Scientist: The target is an antibiotic biosynthesis monooxygenase from Frankiaceae: MFLQVIQGRVPDRSAMRVQHDRWLAEIGSDAPGWLGSTAGVTEDDRFVCLSRFSSAEALVRLGARTDQREWWARTERLFLGPVVTAEFHDVEIMLEGGADDASFVQVVQGRATDTARLAVLQKELLRHLPDGRPDMIGGLAAVGPDGRFMRVFYFSDEELARAGEHGEPLPEVAEIDFDLRELSGEPTYHDLRHPWLASPPPAGPAAGRAGETSASETGAGAARSAAKAGSEPWSQPDRRAAARRR

The starting minibinder is: SFFQNATREIEDRIWDLIDNISDDNVEEILEILVDLAKEHKYLYFIIRKMLAADPDLKGVLKEFERRMA

Modelled complex:
């Protein structure tokens, strides 16, 4: 599985929802190798779109289409400031991965220098989480060679997710989370309280569901170099390193 | 986050206890750490990792594990 992430500020979420619905109707109905998407706007106007593909080649083919490039040109205008992109080749899944029946999605992201250790810890986390969190109905985790990482958790209900956040963790999960925070510091959290979830239509008869955007932008050349100045969503203060320098 | 502000809060308090261990207070701090680990199983594993991170606390770690056995 290949994962593309697009993020930025979108003050007009209604306009973004229109673009999302257009993409599903006009492009997503015939997007070979597109496996589904998770998108939404946080309460502080942060747009997040996570697009899943069978391969990196599938994303490259999509990005080469004229209709996709035209769609992106219109959609890109909705962003205030930089558009940040990330691509991940090695995606670990929990349960079946993404879940279109989720009513709440939490995106967790940050940076680490030891990417090999981070990948092991994220895999172990996803292996143990279902045992203690029945409210989690899906999940994804990835880390790139540049140290950017992401974890995405799908919940049946936000109220159940918040109750689970207050519960006592299983020892294995607590231990892994401790090691993750020692390795990477405190991550950034994005809550999608009204997620836009989409999957490709079933094979054979066209029965696609409207209502979700896959904001699959561009192949390998999509990284916006101007977006790297100062407000990248993966940049965080290293609070744990400061706390331990006593 | 699947881990809570309350969980983070107790971890911060445990770090404060461990960082302040001295000859004068080690017994009192050990009693607190043991009580927490007995009440909450996951804290046993967290406290063990915290004590193991400082080589100067090897003796404290051994005594903690002995009382938990």
């Amino acid at each position: 599985m290949f994962l593309q992430v697009i993020q930025g500020r979108v003050p007009d979420r209604s306009a973004m929802r229109v673009q999302h619905d257009r993409w599903l109707a006009e492009i997503g109905s015939d997007a070979p190798g597109w496996l589904g998407s998770t998108a939404g706007v946080t309460e502080d106007d942060r747009f997040v779109c996570l697009s899943r593909f069978s391969s990196a080649e599938a994303l490259v083919r999509l990005g080469a289409r004229t209709d996709q490039r035209e769609w992106w040109a219109r959609t890109e205008r909705l962003f205030l400031g930089p558009v940040v992109t990330a691509e991940f080749h090695d995606v670990e899944i929990m349960l079946e991965g993404g879940a279109d029946d989720a009513s709440f999605v939490q995106v967790v992201q940050g940076r680490a220098t030891d990417t090999a250790r981070l990948a092991v810890l994220q895999k172990e986390l996803l292996r143990h989480l279902p045992d203690g969190r029945p409210d989690m109905i899906g999940g994804l985790a990835a880390v790139g060679p540049d140290g950017r990482f992401m974890r995405v958790f799908y919940f049946s209900d936000e109220e159940l997710a918040r109750a689970g956040e207050h519960g006592e963790p299983l020892p294995e999960v607590a231990e892994i989370d401790f090691d993750l925070r020692e390795l990477s510091g405190e991550p950034t959290y994005h809550d999608l309280r009204h997620p836009w979830l989409a999957s490709p239509p079933p094979a054979g008869p066209a029965a696609g569901r409207a209502g979700e955007t896959s904001a699959s932008e561009t192949g390998a050349g999509a990284a916006r170099s101007a977006a790297k100045a100062g407000s990248e969503p993966w940049s965080q203060p290293d609070r744990r390193a400061a706390a331990r320098r006593r | 986050s699947f881990f809570q502000n309350a969980t983070r809060e107790i971890e911060d308090r445990i770090w404060d206890l461990i960082d302040n261990i001295s000859d004068d207070n080690v017994e009192e701090i050990l009693e607190i750490l043991v009580d927490l680990a007995k009440e909450h199983k996951y804290l046993y594993f967290i406290i063990r990792k915290m004590l193991a991170a400082d080589p100067d606390l090897k003796g404290v770690l051994k005594e903690f594990e002995r009382r938990m056995a």

All structures and binding outcomes here are predictions, with no experimental measurements behind them.

What does E11I do to the binder?

Colleague: It is predicted to be deleterious. Glu11, in the binder's first helix, forms a salt bridge with target Arg181, while isoleucine finds no stable partner in this variant. Losing the charge pair with nothing in return probably explains the cost.

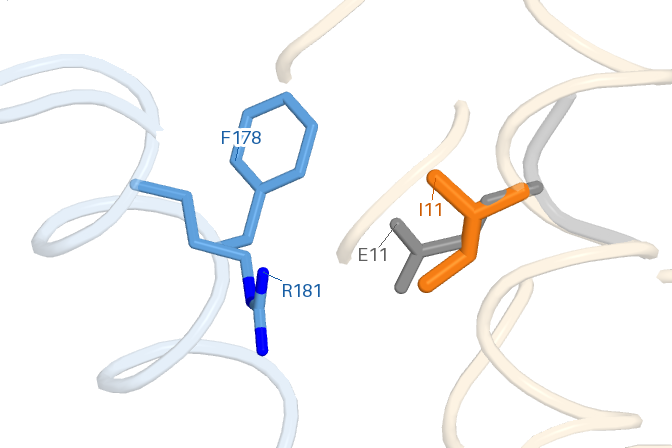
E11I near target Phe178 and Arg181, with the old side chain gray, the new one orange and target residues blue. The close-ups each come from a single predicted structure, whose polar contacts are dashed; the description keeps to bonds found in a majority of the models.

Scientist: What about K41D, in the third helix?

Colleague: The prediction is neutral, so the starting design remains the baseline. Binder Lys41 rests against target Pro171, and aspartate only grazes Pro171 and Glu168. The position seems too peripheral for a charge reversal to matter.

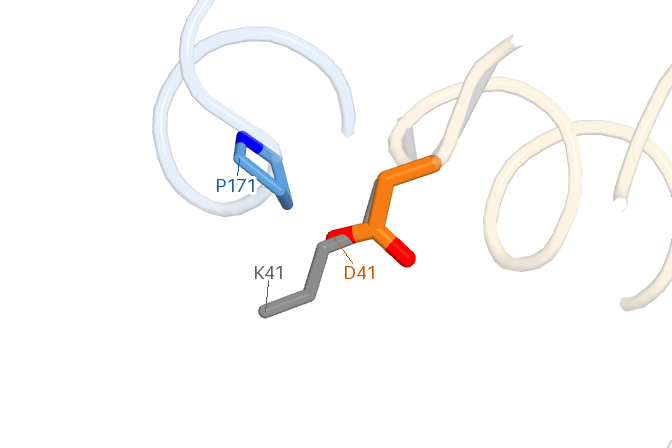
K41D beside target Pro171.

Scientist: And R8W+K49R?

Colleague: That pair is predicted to be deleterious. Binder Arg8 forms a salt bridge with target Glu186, though it also lies against the like-charged Arg181. Binder Lys49 pairs with target Glu175 and Asp179 and touches Phe178. The variant cannot be placed reliably on the target, so its contacts are unknown and neither edit can be singled out.

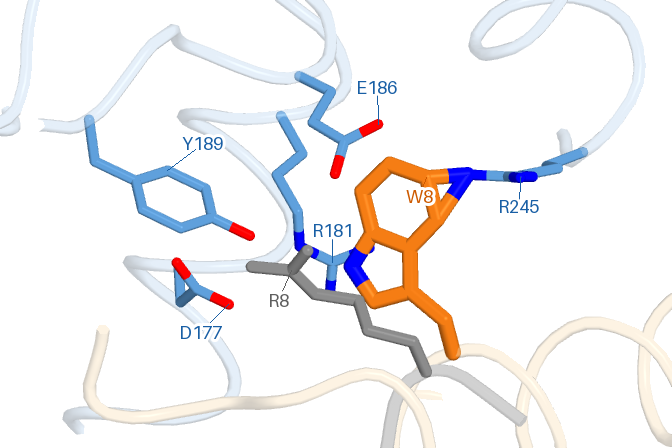
R8W near target Asp177, Arg181 and Glu186.

Scientist: How does F3K+Y42V fare?

Colleague: It is also predicted to be deleterious. In the baseline, binder Phe3 lies against target Asp177, and binder Tyr42 covers target Glu168, Pro169, Pro171 and Ala174. No dependable binding arrangement emerges for the variant. Aromatic rings fit well against prolines, so lost ring surface is a plausible cause.

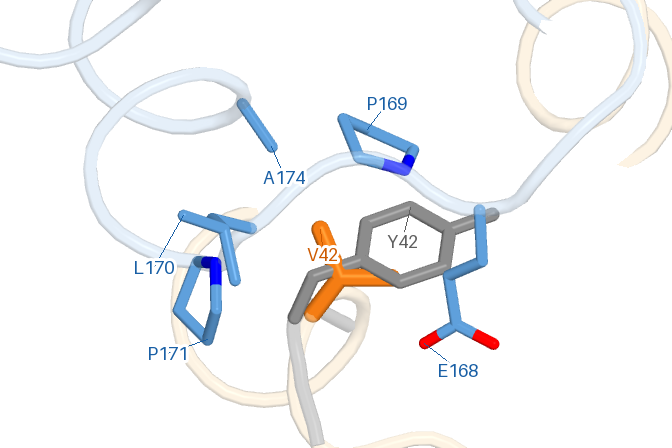
Y42V beside target Glu168, Pro169, Pro171 and Ala174.

Scientist: What happens with R8T+K49H?

Colleague: A strongly deleterious effect is predicted. Threonine and histidine are shorter and largely uncharged, so they probably cannot maintain the salt bridges to target Glu186, Glu175 and Asp179. The binder's placement is again too uncertain to confirm that.

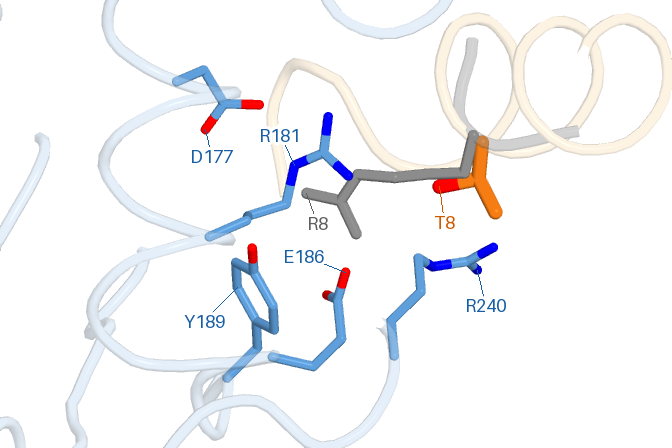
R8T near target Asp177, Arg181 and Glu186.

Scientist: What about S1F, at the binder's N-terminus?

Colleague: It is predicted to be deleterious. Binder Ser1 makes a backbone hydrogen bond with target Gln106, whereas phenylalanine loses that bond and leans on target Tyr189. Accommodating the ring may pull the terminus out of position.

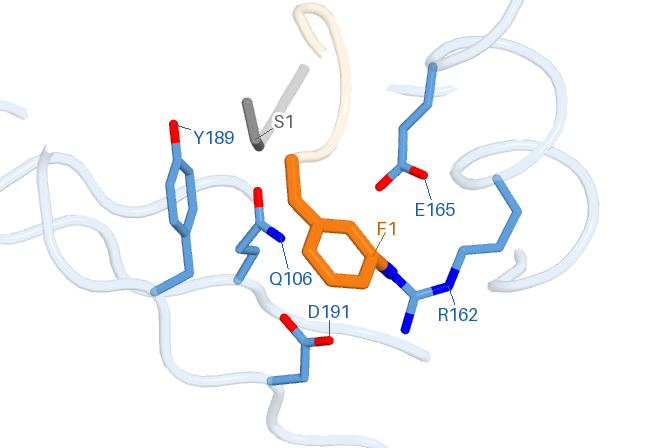
S1F near target Gln106 and Tyr189.

Scientist: And R8Y+A53R?

Colleague: This variant is predicted to be strongly beneficial, and it becomes the baseline. Binder Tyr8 gives up the salt bridge to target Glu186, but lies against Arg181 without charge repulsion and hydrogen-bonds to Asp177. In the third helix, where Ala53 has no lasting contact, Arg53 reaches target Glu182 to form a salt bridge. Binder Gln4 also gains hydrogen bonds to target Glu165 and His166. Either edit, or both, could drive the gain.

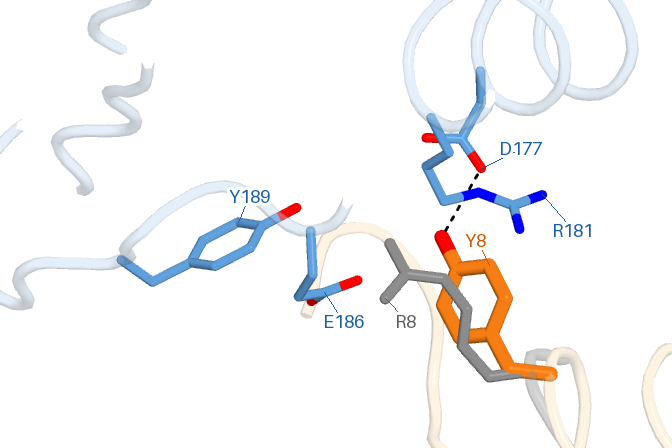
R8Y among target Asp177, Arg181, Glu186 and Tyr189.

Scientist: What does F2L do on that baseline?

Colleague: It is predicted to be beneficial and is carried forward. Phe2, in the binder's N-terminal loop, sits among target Leu129, Met136, Phe153 and Val173. Leucine sheds those contacts here but keeps a backbone hydrogen bond to target Arg133 and contact with Asp177, while binder Phe3 picks up target Val173. A smaller side chain may let the loop settle better, though the contacts do not clearly explain the gain.

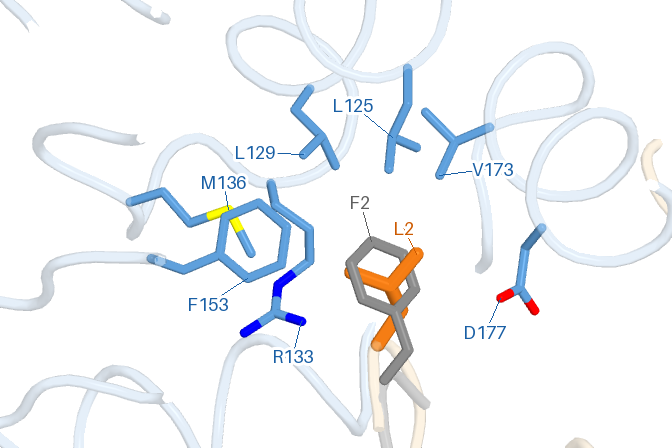
F2L among target Leu129, Arg133, Met136, Phe153, Val173 and Asp177.

Scientist: How about I10L+E11I+F45N?

Colleague: Together they are predicted to be beneficial, and all three enter the baseline. Binder position 10 has no persistent target contact before or after. Ile11 gives up the salt bridge to target Arg181, but this time meets target Phe178. Binder Phe45 lies against target Pro171 and Glu175, whereas Asn45 hydrogen-bonds to Glu175, which seems a better match for a carboxylate. Since E11I alone is unfavorable in the starting design, either its effect depends on its surroundings or the other edits outweigh it.

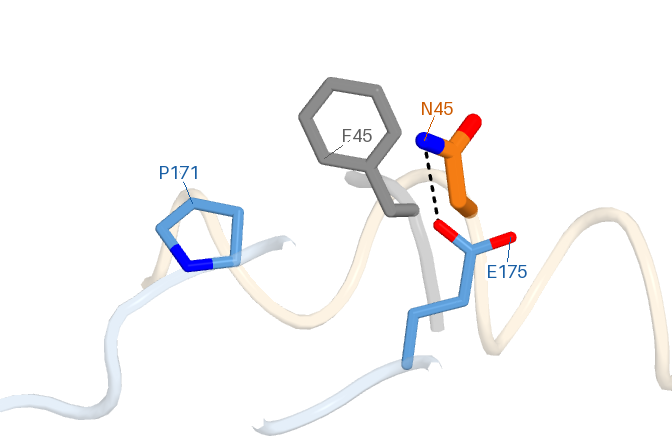
F45N beside target Pro171 and Glu175.

Scientist: What comes of L2R?

Colleague: The prediction is strongly deleterious. In the current baseline, binder Leu2 nestles against target Leu125, Leu129 and Phe153. Arginine leaves that patch for target Tyr189, the binder shifts, and its Phe3 loses target Pro169 and Ala174. The hydrophobic patch probably cannot accommodate a charge.

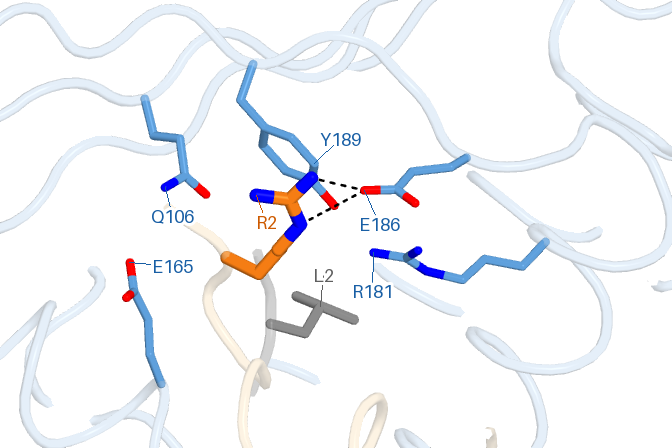
L2R, with the old binder laid onto the new pose, near target Gln106, Glu165 and Tyr189.

Scientist: And Y8F?

Colleague: It too is predicted to be strongly deleterious. The binder's ring still lies against target Arg181, but the hydrogen bond to target Asp177 disappears. Because the edit removes only a hydroxyl, it is good evidence that this bond matters and that a ring alone is not enough.

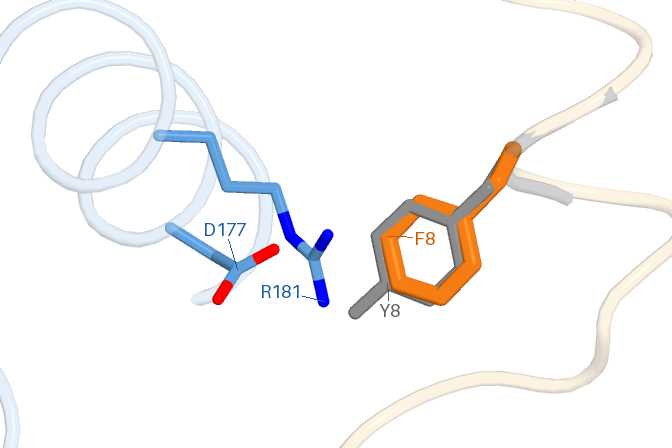
Y8F beside target Asp177 and Arg181.

Scientist: What does I46T+M50V do?

Colleague: A deleterious effect is predicted. Binder Ile46 touches target Ala174, Glu175 and Phe178, while threonine keeps only Phe178. Binder position 50 reaches that same ring as either methionine or valine. Smaller side chains, one of them polar, probably cover this target helix less well, though their effects cannot be separated.

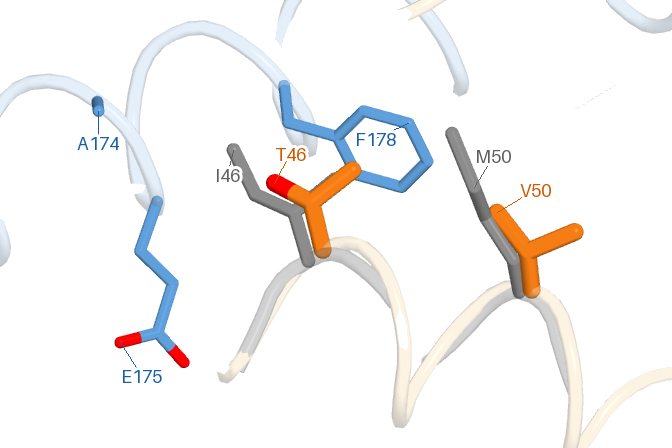
I46T+M50V against target Ala174, Glu175 and Phe178.

Scientist: How does Q4S+R53F compare?

Colleague: It is predicted to be neutral and is not kept. Binder Ser4 retains the backbone-to-backbone hydrogen bond with target Glu165 and still touches His166, though without a hydrogen bond to it. Binder Phe53 exchanges the salt bridge with target Glu182 for contact with Arg245. New backbone hydrogen bonds from binder Ser1 to target Arg133 and Glu165 may offset the losses.

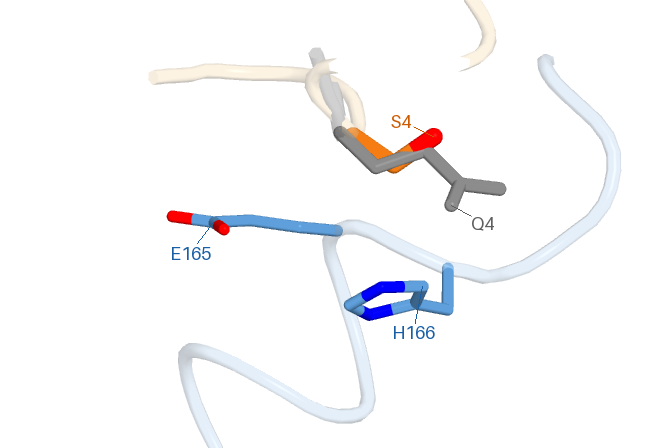
Q4S beside target Glu165 and His166.

Scientist: And with tyrosine instead, as Q4S+R53Y?

Colleague: Again the prediction is neutral, and the baseline stands. Binder Ser4 behaves as before, Ser1 gains the bond to target Arg133, and Tyr53 rests on target Glu182 without a charge pair. That salt bridge appears replaceable, at least alongside Q4S.

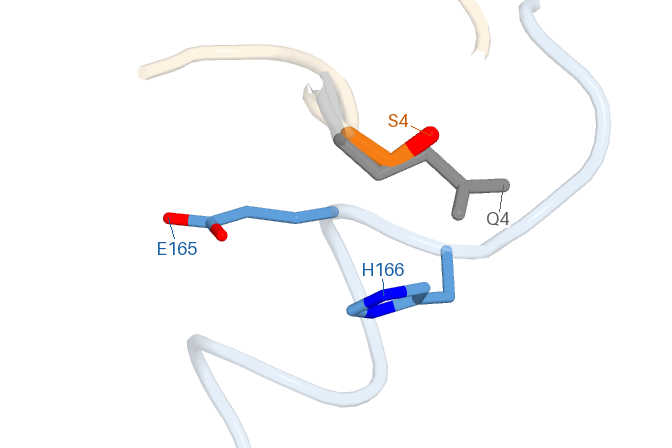
Q4S in this variant, with target Glu165 and His166.

Scientist: What about W15Q+Y42L?

Colleague: That combination is predicted to be strongly deleterious. Trp15, in the binder's first helix, lies against target Phe178 and Arg245, and glutamine holds on to neither. Binder Leu42 keeps the tyrosine's partners, target Glu168, Pro169, Pro171 and Ala174, while binder Gln4 loses its hydrogen bond to target His166. The contacts point toward the missing tryptophan, but a cost from Y42L cannot be excluded.

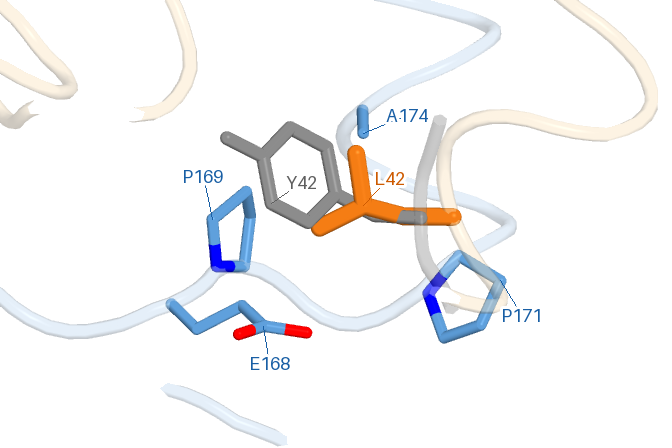
Y42L against target Glu168, Pro169, Pro171 and Ala174.

Scientist: What is the effect of Q4S+K41P?

Colleague: It is predicted to be neutral, leaving the baseline unchanged. Binder Ser4 again preserves the backbone bond to target Glu165. Binder Lys41 only brushes target Glu168 and Pro171 in this baseline, and proline brushes Glu168, so there seems little to lose. Elsewhere, binder Ile11 loses target Phe178 and binder Trp15 moves from target Arg245 to Arg244, with no evident net cost.

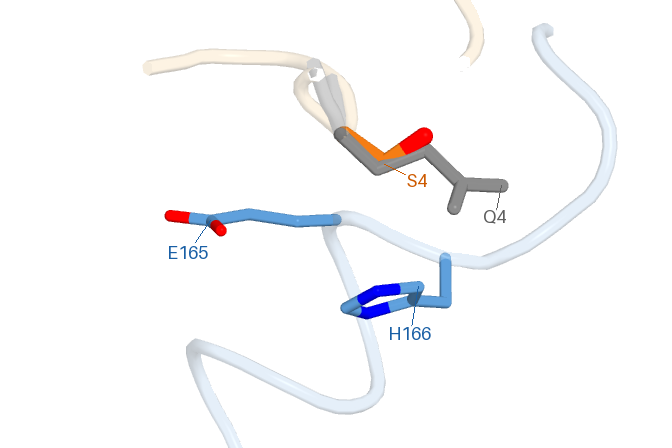
Q4S next to target Glu165 and His166.

Scientist: Which design comes out best overall?

Colleague: The one carrying F2L+R8Y+I10L+E11I+F45N+A53R. It is predicted to bind far better than the starting design, and its interface is modelled with confidence.

Its sequence is: SLFQNATYELIDRIWDLIDNISDDNVEEILEILVDLAKEHKYLYNIIRKMLARDPDLKGVLKEFERRMA

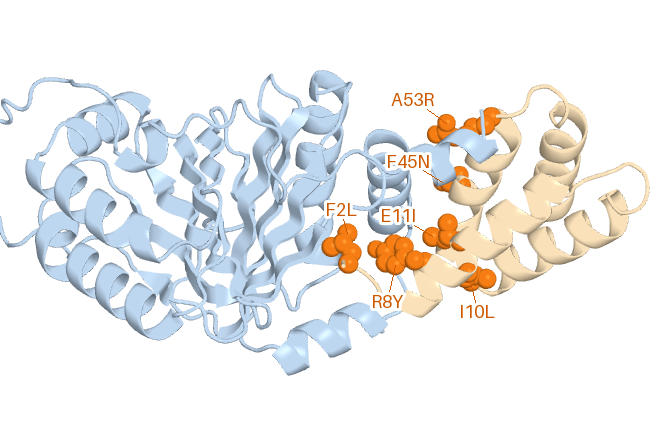
The final complex, with the target pale blue, the binder pale orange and side chains that differ from the start as orange spheres.

Scientist: So what does this target want from a binder?

Colleague: The predictions favor hydrophobic cover along the target helix around Ala174 and Phe178, with polar partners for its acidic residues. The clearest preference is tyrosine at binder position 8, bonding to target Asp177 while lying against Arg181. At binder position 2, they favor leucine over phenylalanine for the patch formed by target Leu125, Leu129 and Phe153. Serine is preferred to a bulky ring at position 1.

Evidence from combined edits is less direct. It favors binder Trp15, Ile46 and Met50 around target Phe178, and binder Phe3 and Tyr42 over the target's stretch from Pro169 to Ala174. It also supports binder Asn45 and Lys49 facing target Glu175, with the lysine reaching Asp179 too. Binder positions 4, 41 and 53 tolerate the substitutions tried on their baseline residues.

The predictions argue against putting a charge at binder position 2, removing the hydroxyl at 8, shrinking the side chains around target Phe178, or giving up a salt bridge with no contact to replace it.